# Fitting a minibinder to 3-isopropylmalate dehydratase

The surface our binder covers on 3-isopropylmalate dehydratase is made of helices and loops, where aromatic and aliphatic side chains lie among serines, amides and charged groups. The binder, 70 residues long, meets it with two helices and their connecting loop.

Target sequence: MTTFSGTALCLDRADINTDEIIPARYLTEIDKNVLGPHLMEDLDLAGFDPQKDLAGINVLVTRENFGCGSSREHAPWALEANGIRVVIAESFARIFYQNMFNCGMLAITLDTKQIDRLCNAAGPSPVHISVDVDAGEITATAGPDTWTIPFTLSGFEKALVKAGGWVEYADQNY

Starting binder: SEAEARKAAIEQEDKELVAKYKQNFKEWREASAVAKDPTEYVAMNEIISEQSADIFERMIEVRELIAAEQ

Predicted complex (target, then binder):
């Protein structure tokens, strides 16, 4: 409810756009199960195979301007369908940021040095991330190393995440 | 009092923002369900999404003002 955890994958590129997250050809689909298999199928990143590399991943770590390009709620839906409910980035495109919260997902902004440490910590063991929404704290574990990273959210953003999205929040409060 | 009137105005704005956000979300869902192709979806979605983003950001501001008034 207020804690999100899982294995992280670093996508070490700025400006990953919504066409790369979920191709525009799927925008008439409203069923998340149809979208899930197509997550990041058009992302051309060295050494990246979406079919293999996204399996078992719950957290994405990436660079600036994640979710840029044409807005589409299908992009957070495709992430959600793959069990990815947390994205940690240097920055987000304005509308994509809010779409994540509307879907009950968590978007966290960290500075470049913090993103560097998360992306560089991956080795034989993957990085595990645990996020405490109420405490505003990320705990990262990479083999023997464990460290914490503070973050902030507004009261409204926390309320959306805890409710599971805008529809759930509105139903509980209005 | 002036303080009570200001608080009531901020709280009324919050209610109006919620109503607009709910309506935009419904319109978005309805438009998405009838879109025939990706180009039609993109055109409809951009207008609604920009309006919703403005509302989302204003709701954050208004709720901070309400919290400051206690």
């Amino acid at each position: 409810m207020t804690t999100f955890s899982g294995t992280a994958l670093c996508l070490d590129r700025a400006d990953i756009n919504t066409d790369e997250i979920i191709p525009a050809r799927y925008l008439t689909e409203i069923d998340k199960n149809v979208l899930g298999p197509h997550l990041m199928e058009d992302l051309d990143l060295a050494g990246f195979d979406p079919q293999k590399d996204l399996a078992g991943i719950n957290v994405l770590v990436t660079r600036e301007n994640f979710g840029c390009g044409s807005s589409r709620e299908h992009a957070p839906w495709a992430l959600e369908a793959n069990g990815i409910r947390v994205v940690i980035a240097e920055s987000f495109a304005r509308i994509f940021y809010q779409n994540m919260f509307n879907c009950g997902m968590l978007a966290i902004t960290l500075d470049t040095k913090q993103i560097d440490r998360l992306c560089n910590a991956a080795g034989p063991s993957p990085v595990h991330i645990s996020v405490d929404v109420d405490a505003g704290e990320i705990t990262a574990t990479a083999g023997p190393d464990t460290w914490t990273i503070p973050f902030t959210l507004s009261g409204f953003e926390k309320a959306l995440v805890k409710a599971g999205g805008w529809v759930e929040y509105a139903d509980q409060n209005y | 009092s002036e303080a009570e009137a200001r608080k009531a105005a901020i709280e009324q704005e919050d209610k109006e923002l919620v109503a607009k956000y709910k309506q935009n979300f419904k319109e978005w869902r309805e438009a998405s369900a009838v879109a025939k192709d990706p180009t039609e979806y993109v055109a409809m979605n951009e207008i609604i999404s920009e309006q919703s983003a403005d509302i989302f950001e204003r709701m954050i501001e208004v709720r901070e003002l309400i919290a400051a008034e206690q």

Each mutant is built on and compared with the reference, meaning the best design so far. All structures and outcomes here are computed, and none has been confirmed by experiment.

## p.Val18Arg and p.Asn45Leu

Binder Val18, in helix 1, rests against target Trp166 and Tyr174, while Asn45, in the binder's helix 2, hydrogen-bonds to target Ser71. How would p.Val18Arg with p.Asn45Leu change the interaction?

It is predicted to weaken, and no reliable binding arrangement emerges. Arginine may be too long for valine's place, and leucine's side chain cannot hydrogen-bond, so either could be responsible.

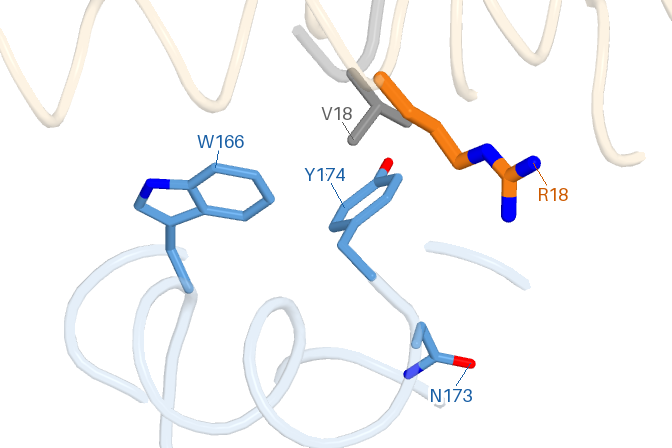
Binder p.Val18Arg beside target Trp166, Asn173 and Tyr174, with the old side chain gray, the new one orange and target residues blue. Here and below, any dashes link polar atoms that lie close in one sampled model; only those that persist from model to model count as bonds in the text.

## p.Ala35Leu and p.Asp37Glu

Ala35 and Asp37, in the binder's loop, only graze target Thr28. Is the mutant with p.Ala35Leu and p.Asp37Glu a tighter or a looser binder than the reference?

Looser, by prediction, and its placement is uncertain. Both side chains grow, but such faint original contacts do not explain the loss.

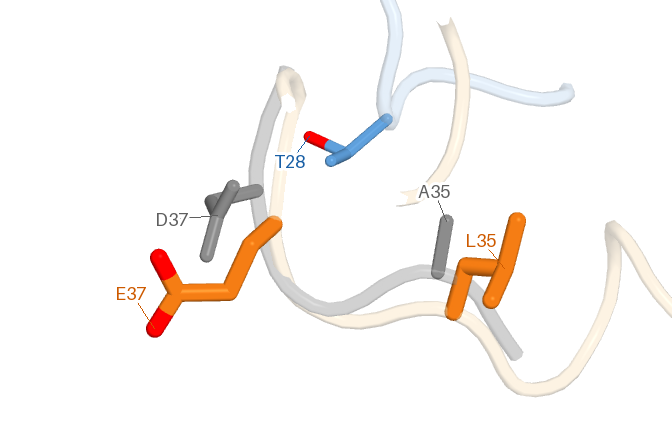
Binder p.Asp37Glu and p.Ala35Leu near target Thr28.

## p.Pro38Val and p.Phe56Met

Binder loop residue Pro38 touches target Ala24 and Arg25. On helix 2, binder Phe56 nestles among target Gln98, Phe101, Phe156, Glu157 and Leu160. So, p.Pro38Val with p.Phe56Met: good idea or bad for binding?

Bad; predicted binding drops, with no dependable pose. Valine may loosen the loop, or flexible methionine may fill the pocket less well than a flat ring.

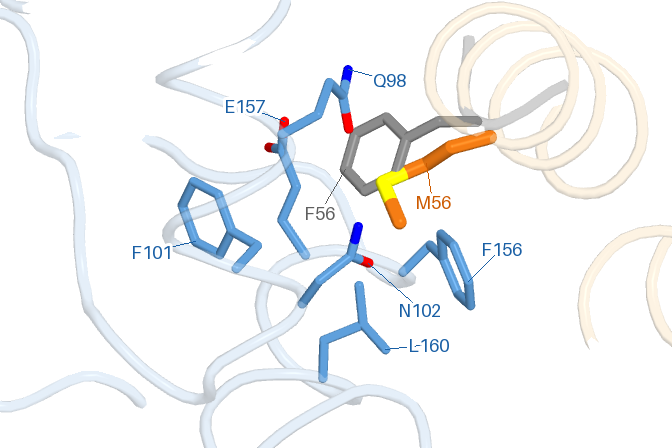
Binder p.Phe56Met among target Gln98, Phe101, Phe156 and Leu160.

## p.Tyr21Phe and p.Phe25Met

On helix 1, binder Tyr21 hydrogen-bonds to target Gln98 and Asn102, and binder Phe25 lies against target Trp166 and Val167. What would p.Tyr21Phe with p.Phe25Met do to the interaction?

The model says they would weaken it, and cannot place this mutant confidently. Losing the tyrosine hydroxyl is a plausible cause, though altered packing at position 25 may contribute.

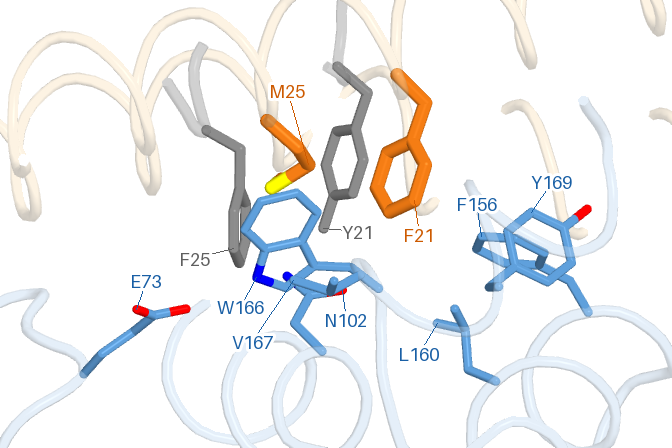
Binder p.Tyr21Phe and p.Phe25Met near target Asn102, Trp166 and Val167.

## p.Ala53Ser and p.Phe56Tyr

Binder Ala53, on helix 2, touches target Arg94 and bonds through its backbone to target Gln98, near the pocket holding binder Phe56. Do p.Ala53Ser and p.Phe56Tyr make a tighter or a looser binder?

A looser one is predicted, with no trustworthy structure. Each mutation adds a hydroxyl, which may be costly to bury in a close fit.

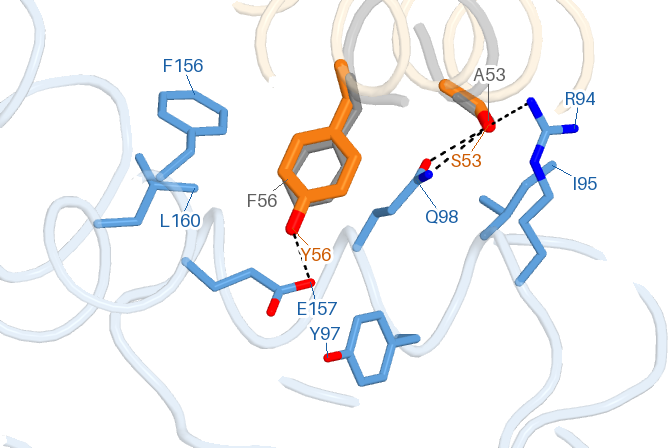
Binder p.Phe56Tyr and p.Ala53Ser with target Arg94, Gln98, Phe156 and Leu160.

## p.Phe25Arg and p.Glu57Asp

Binder Phe25 leans on target Trp166 and Val167, and binder Glu57, on helix 2, forms a salt bridge with target Arg94. Is p.Phe25Arg with p.Glu57Asp a good idea or a bad one?

Good; predicted affinity rises, and this mutant becomes the reference. Binder Arg25 still touches target Trp166 and adds a salt bridge to target Glu73. The shorter Asp57 keeps the binder's bridge to Arg94 and hydrogen-bonds to target Gln98, while binder Ala53 gains a backbone bond to Arg94. The added polar pairing probably helps, but neither mutation can claim the credit alone.

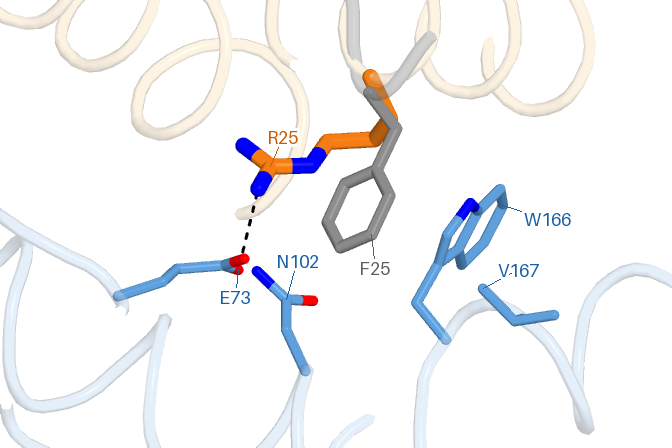
Binder p.Phe25Arg with target Glu73, Asn102, Trp166 and Val167.

## p.Arg25Lys and p.Glu46Lys

Binder Arg25 now spans target Glu73 and Trp166, while binder Glu46, on helix 2, just brushes target Ser70. How would p.Arg25Lys with p.Glu46Lys affect the interaction?

They are expected to weaken it. Lys25 keeps the salt bridge but loses the tryptophan, and Lys46 finds no lasting partner. Hydrogen bonds to target Ser71 and His74 also disappear. Positive charge alone may not replace arginine, though the charge reversal could matter too.

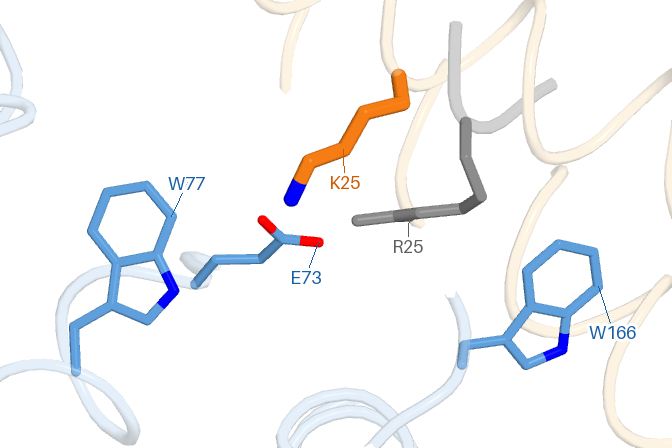
Binder p.Arg25Lys with target Glu73, Trp77 and Trp166.

## p.Ala53Arg and p.Asp54Tyr

Binder Ala53 sits against target Arg94, which forms a salt bridge with binder Asp54. Relative to the reference, do p.Ala53Arg and p.Asp54Tyr tighten or loosen binding?

They loosen it greatly in the prediction, leaving the pose unresolved. Placing a bulky positive group beside Arg94 while removing an acidic partner probably brings both crowding and repulsion.

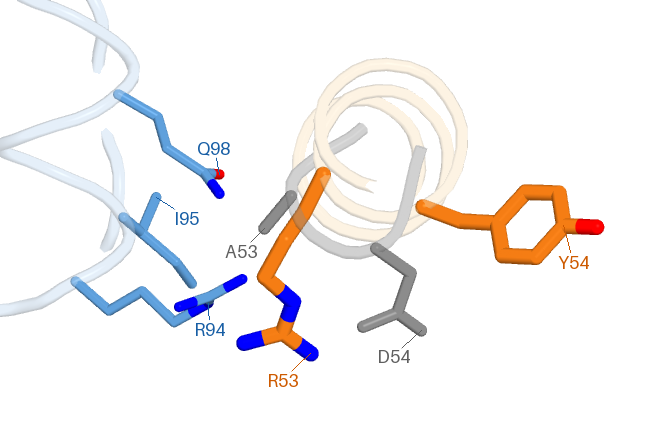
Binder p.Ala53Arg and p.Asp54Tyr with target Arg94, Ile95 and Gln98.

## p.Tyr41Arg and p.Asp57Glu

Binder Tyr41, early in helix 2, contacts target Leu27 and His74, hydrogen-bonding to the latter. Binder Asp57 engages target Arg94 and Gln98. Now, p.Tyr41Arg with p.Asp57Glu: good idea or bad?

Bad; computed binding falls sharply. Arg41 bonds to the Leu27 backbone but gives up the ring's packing, Glu57 loses Gln98, and binder Pro38 leaves target Ala24 and Arg25. Since Glu57 still pairs with Arg94, the lost tyrosine may matter more, although it is not tested separately.

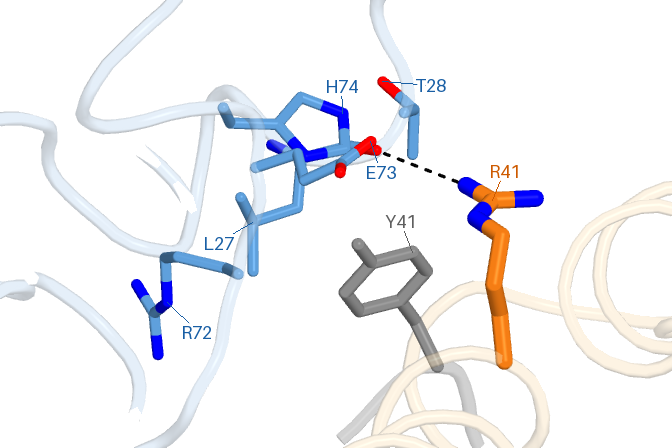
Binder p.Tyr41Arg with target Leu27, Thr28 and His74.

## p.Asp54Asn and p.Phe56Val

Binder Asp54 pairs with target Arg94, and binder Phe56 reaches target Phe101, Phe156 and Leu160. How would p.Asp54Asn with p.Phe56Val change things?

The modelled interaction weakens greatly, and no convincing complex forms. Neutral asparagine cannot make a salt bridge, and valine is probably too short for the pocket.

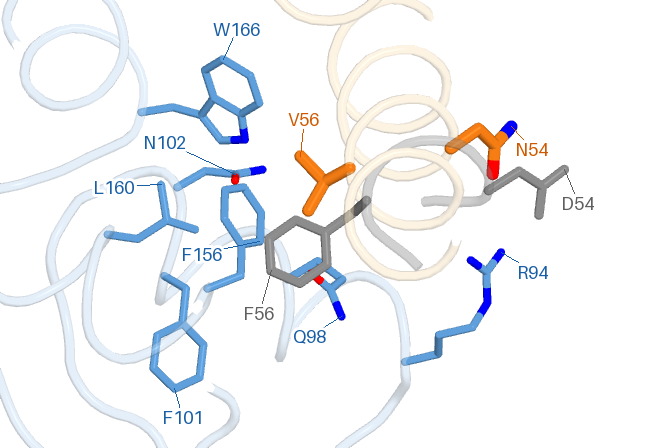
Binder p.Phe56Val and p.Asp54Asn with target Arg94, Phe101, Phe156 and Leu160.

## p.Lys36Ser and p.Ala43Glu

Binder loop residue Lys36 skims target Thr28, and binder Ala43, on helix 2, has no consistent target contact. Is the mutant with p.Lys36Ser and p.Ala43Glu tighter or looser?

Looser, according to the model. Neither new residue gains a partner, and binder Pro38 loses contact with target Arg25. The effect may be indirect; contacts at the mutated sites do not account for it.

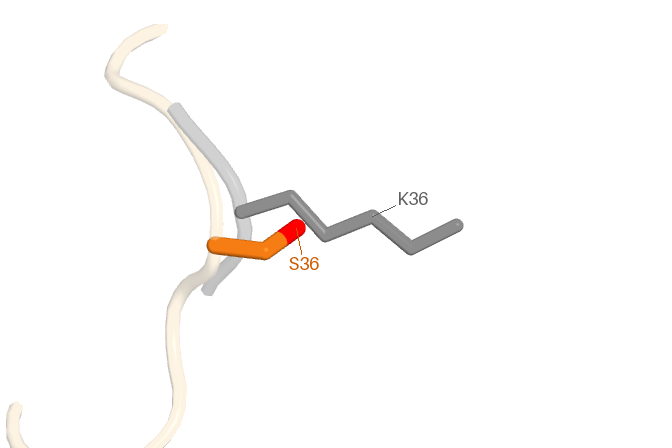
Binder p.Lys36Ser, with no target residue near enough to draw.

## p.Glu61Ala and p.Arg63Glu

Late in helix 2, binder Glu61 has no regular partner on the target, while binder Arg63 lies against target Phe156 and hydrogen-bonds to target Tyr169. What about p.Glu61Ala with p.Arg63Glu, good idea or bad?

Good; predicted affinity rises greatly, and both mutations join the reference. Glu63 hydrogen-bonds to the backbone of Phe156, near the start of a target helix, where exposed amide groups often suit a carboxylate.

The binder also shifts. Its Glu11 meets target Tyr174, and its Asp14 touches and hydrogen-bonds to target Trp166. Binder Tyr21 trades target Asn102 for Glu73, and binder Arg25 leaves target Glu73 and Trp166 for Ile30 and Trp77. The gain may come from this whole rearrangement, to which either mutation could contribute.

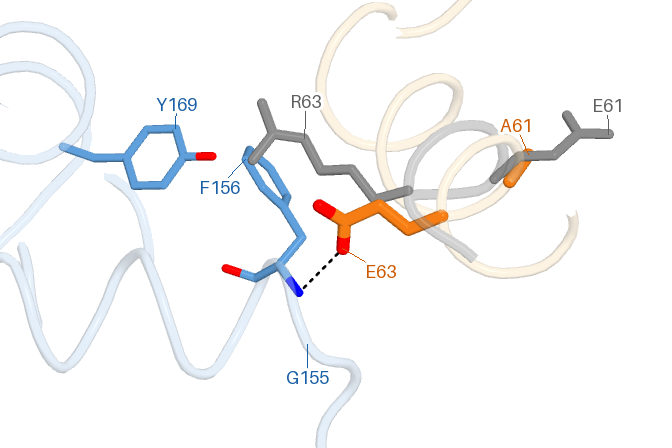
Binder p.Arg63Glu and p.Glu61Ala with target Gly155, Phe156 and Tyr169.

## p.Tyr21Glu and p.Asp57Leu

Binder Tyr21 now hydrogen-bonds to target Glu73 and presses on target Trp166 and Val167. Binder Asp57 still holds target Arg94 and Gln98. How would p.Tyr21Glu with p.Asp57Leu alter the interaction?

It is predicted to weaken severely. Glu21 retains only Trp166, Leu57 scarcely reaches the old partners, and the pose moves, undoing the new contacts of binder Glu11 and Asp14. Repulsion from Glu73 and the missing salt bridge are both plausible causes.

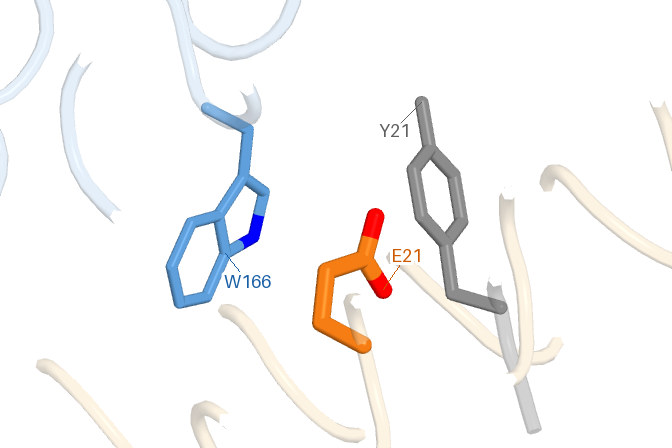
Binder p.Tyr21Glu beside target Trp166, with the old binder overlaid on the new pose.

## p.Val18Gln and p.Glu50Val

Binder Val18 fits against target Trp166, Val167 and Ala170. On helix 2, binder Glu50 hydrogen-bonds to target Ser71 and touches target Ile95. Do p.Val18Gln and p.Glu50Val give a tighter or a looser binder?

Far looser, as modelled. Gln18 exchanges its packing for a hydrogen bond to target Tyr169, and Val50 keeps Ile95 but loses Ser71. The new bond apparently cannot repay those losses.

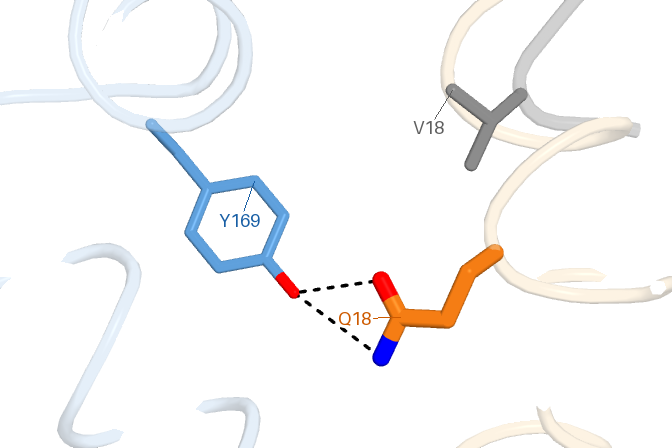
Binder p.Val18Gln beside target Tyr169, with the old binder overlaid on the new pose.

## p.Glu46Val and p.Glu63Val

Binder Glu46 now rests on target Ser71 and Arg72, and binder Glu63 bonds to the backbone of target Phe156. Is p.Glu46Val with p.Glu63Val a good move or a bad one?

Bad; expected binding drops steeply, and the binder's position becomes uncertain. Valine lacks glutamate's reach, charge and hydrogen-bond acceptors, which could hurt at either site.

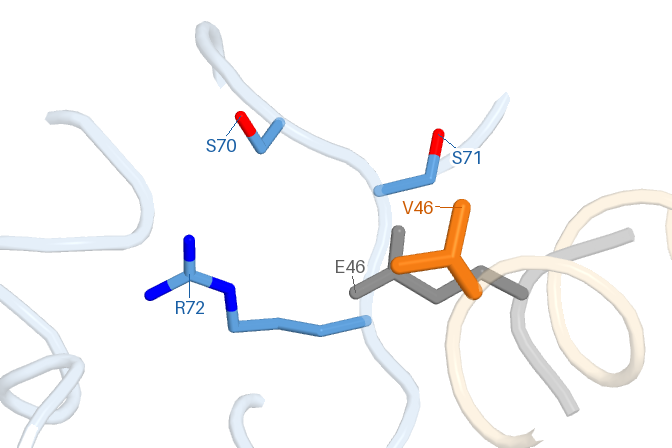
Binder p.Glu46Val with target Ser70, Ser71 and Arg72.

## p.Arg25Phe and p.Ala61Glu

Binder Arg25 lies along target Ile30 and Trp77, while binder Ala61 makes no persistent target contact. How would p.Arg25Phe and p.Ala61Glu, both returns to starting residues, change the interaction?

They would weaken it greatly, the model predicts. Phe25 returns to target Trp166, and the pose shifts, restoring binder Tyr21 to target Asn102 while binder Glu11 and Asp14 lose contacts. Binder Glu63 is still present, so it seems unable to secure the reference pose without Arg25, Ala61 or both.

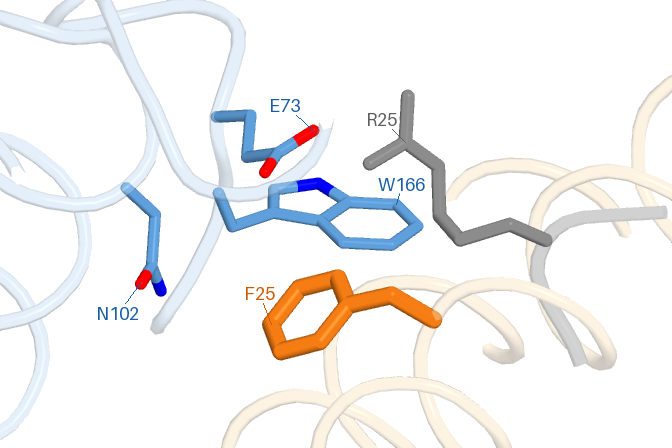
Binder p.Arg25Phe with target Glu73, Asn102 and Trp166, the old binder overlaid on the new pose.

## What this target wants from a binder

The best design carries p.Phe25Arg, p.Glu57Asp, p.Glu61Ala and p.Arg63Glu. Its interface is confidently modelled, and its predicted binding is far better than that of the start.

Final binder: SEAEARKAAIEQEDKELVAKYKQNRKEWREASAVAKDPTEYVAMNEIISEQSADIFDRMIAVEELIAAEQ

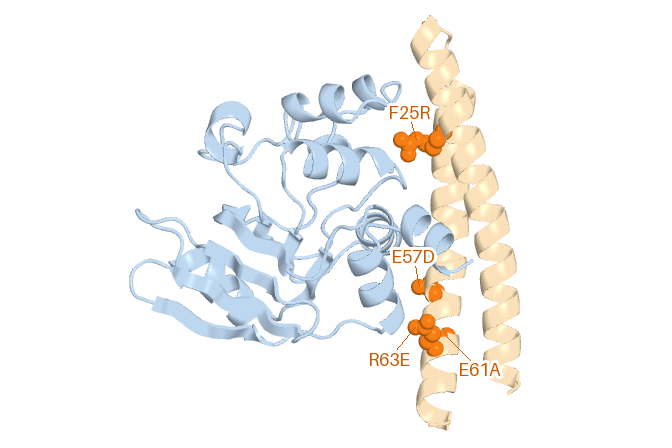
The whole final complex, with the target pale blue, the binder pale orange and side chains that differ from the start as orange spheres.

Because the mutations come in pairs, preferences at single positions remain inferences. On binder helix 2, the predictions favor phenylalanine at 56 for the pocket of target Phe101, Phe156 and Leu160, and a small alanine at 53 with aspartates at 54 and 57 around target Arg94. They also favor glutamates at 46 and 50 beside target Ser71, and glutamate at 63 for the Phe156 backbone, accompanied by alanine at 61.

On binder helix 1, they favor compact, nonpolar Val18 and aromatic Tyr21 against target Trp166 and Val167, with the tyrosine also bonding to target Glu73. Binder Arg25 lays its long side chain against target Ile30 and Trp77, while binder Glu11 and Asp14 reach target Tyr174.

The predictions argue against crowding target Arg94 or removing its acidic partners, replacing binder Phe56 or Tyr41, and putting long polar residues at binder position 18. Even the lightly engaged binder loop deserves caution, since every mutant that alters it is predicted to bind less well.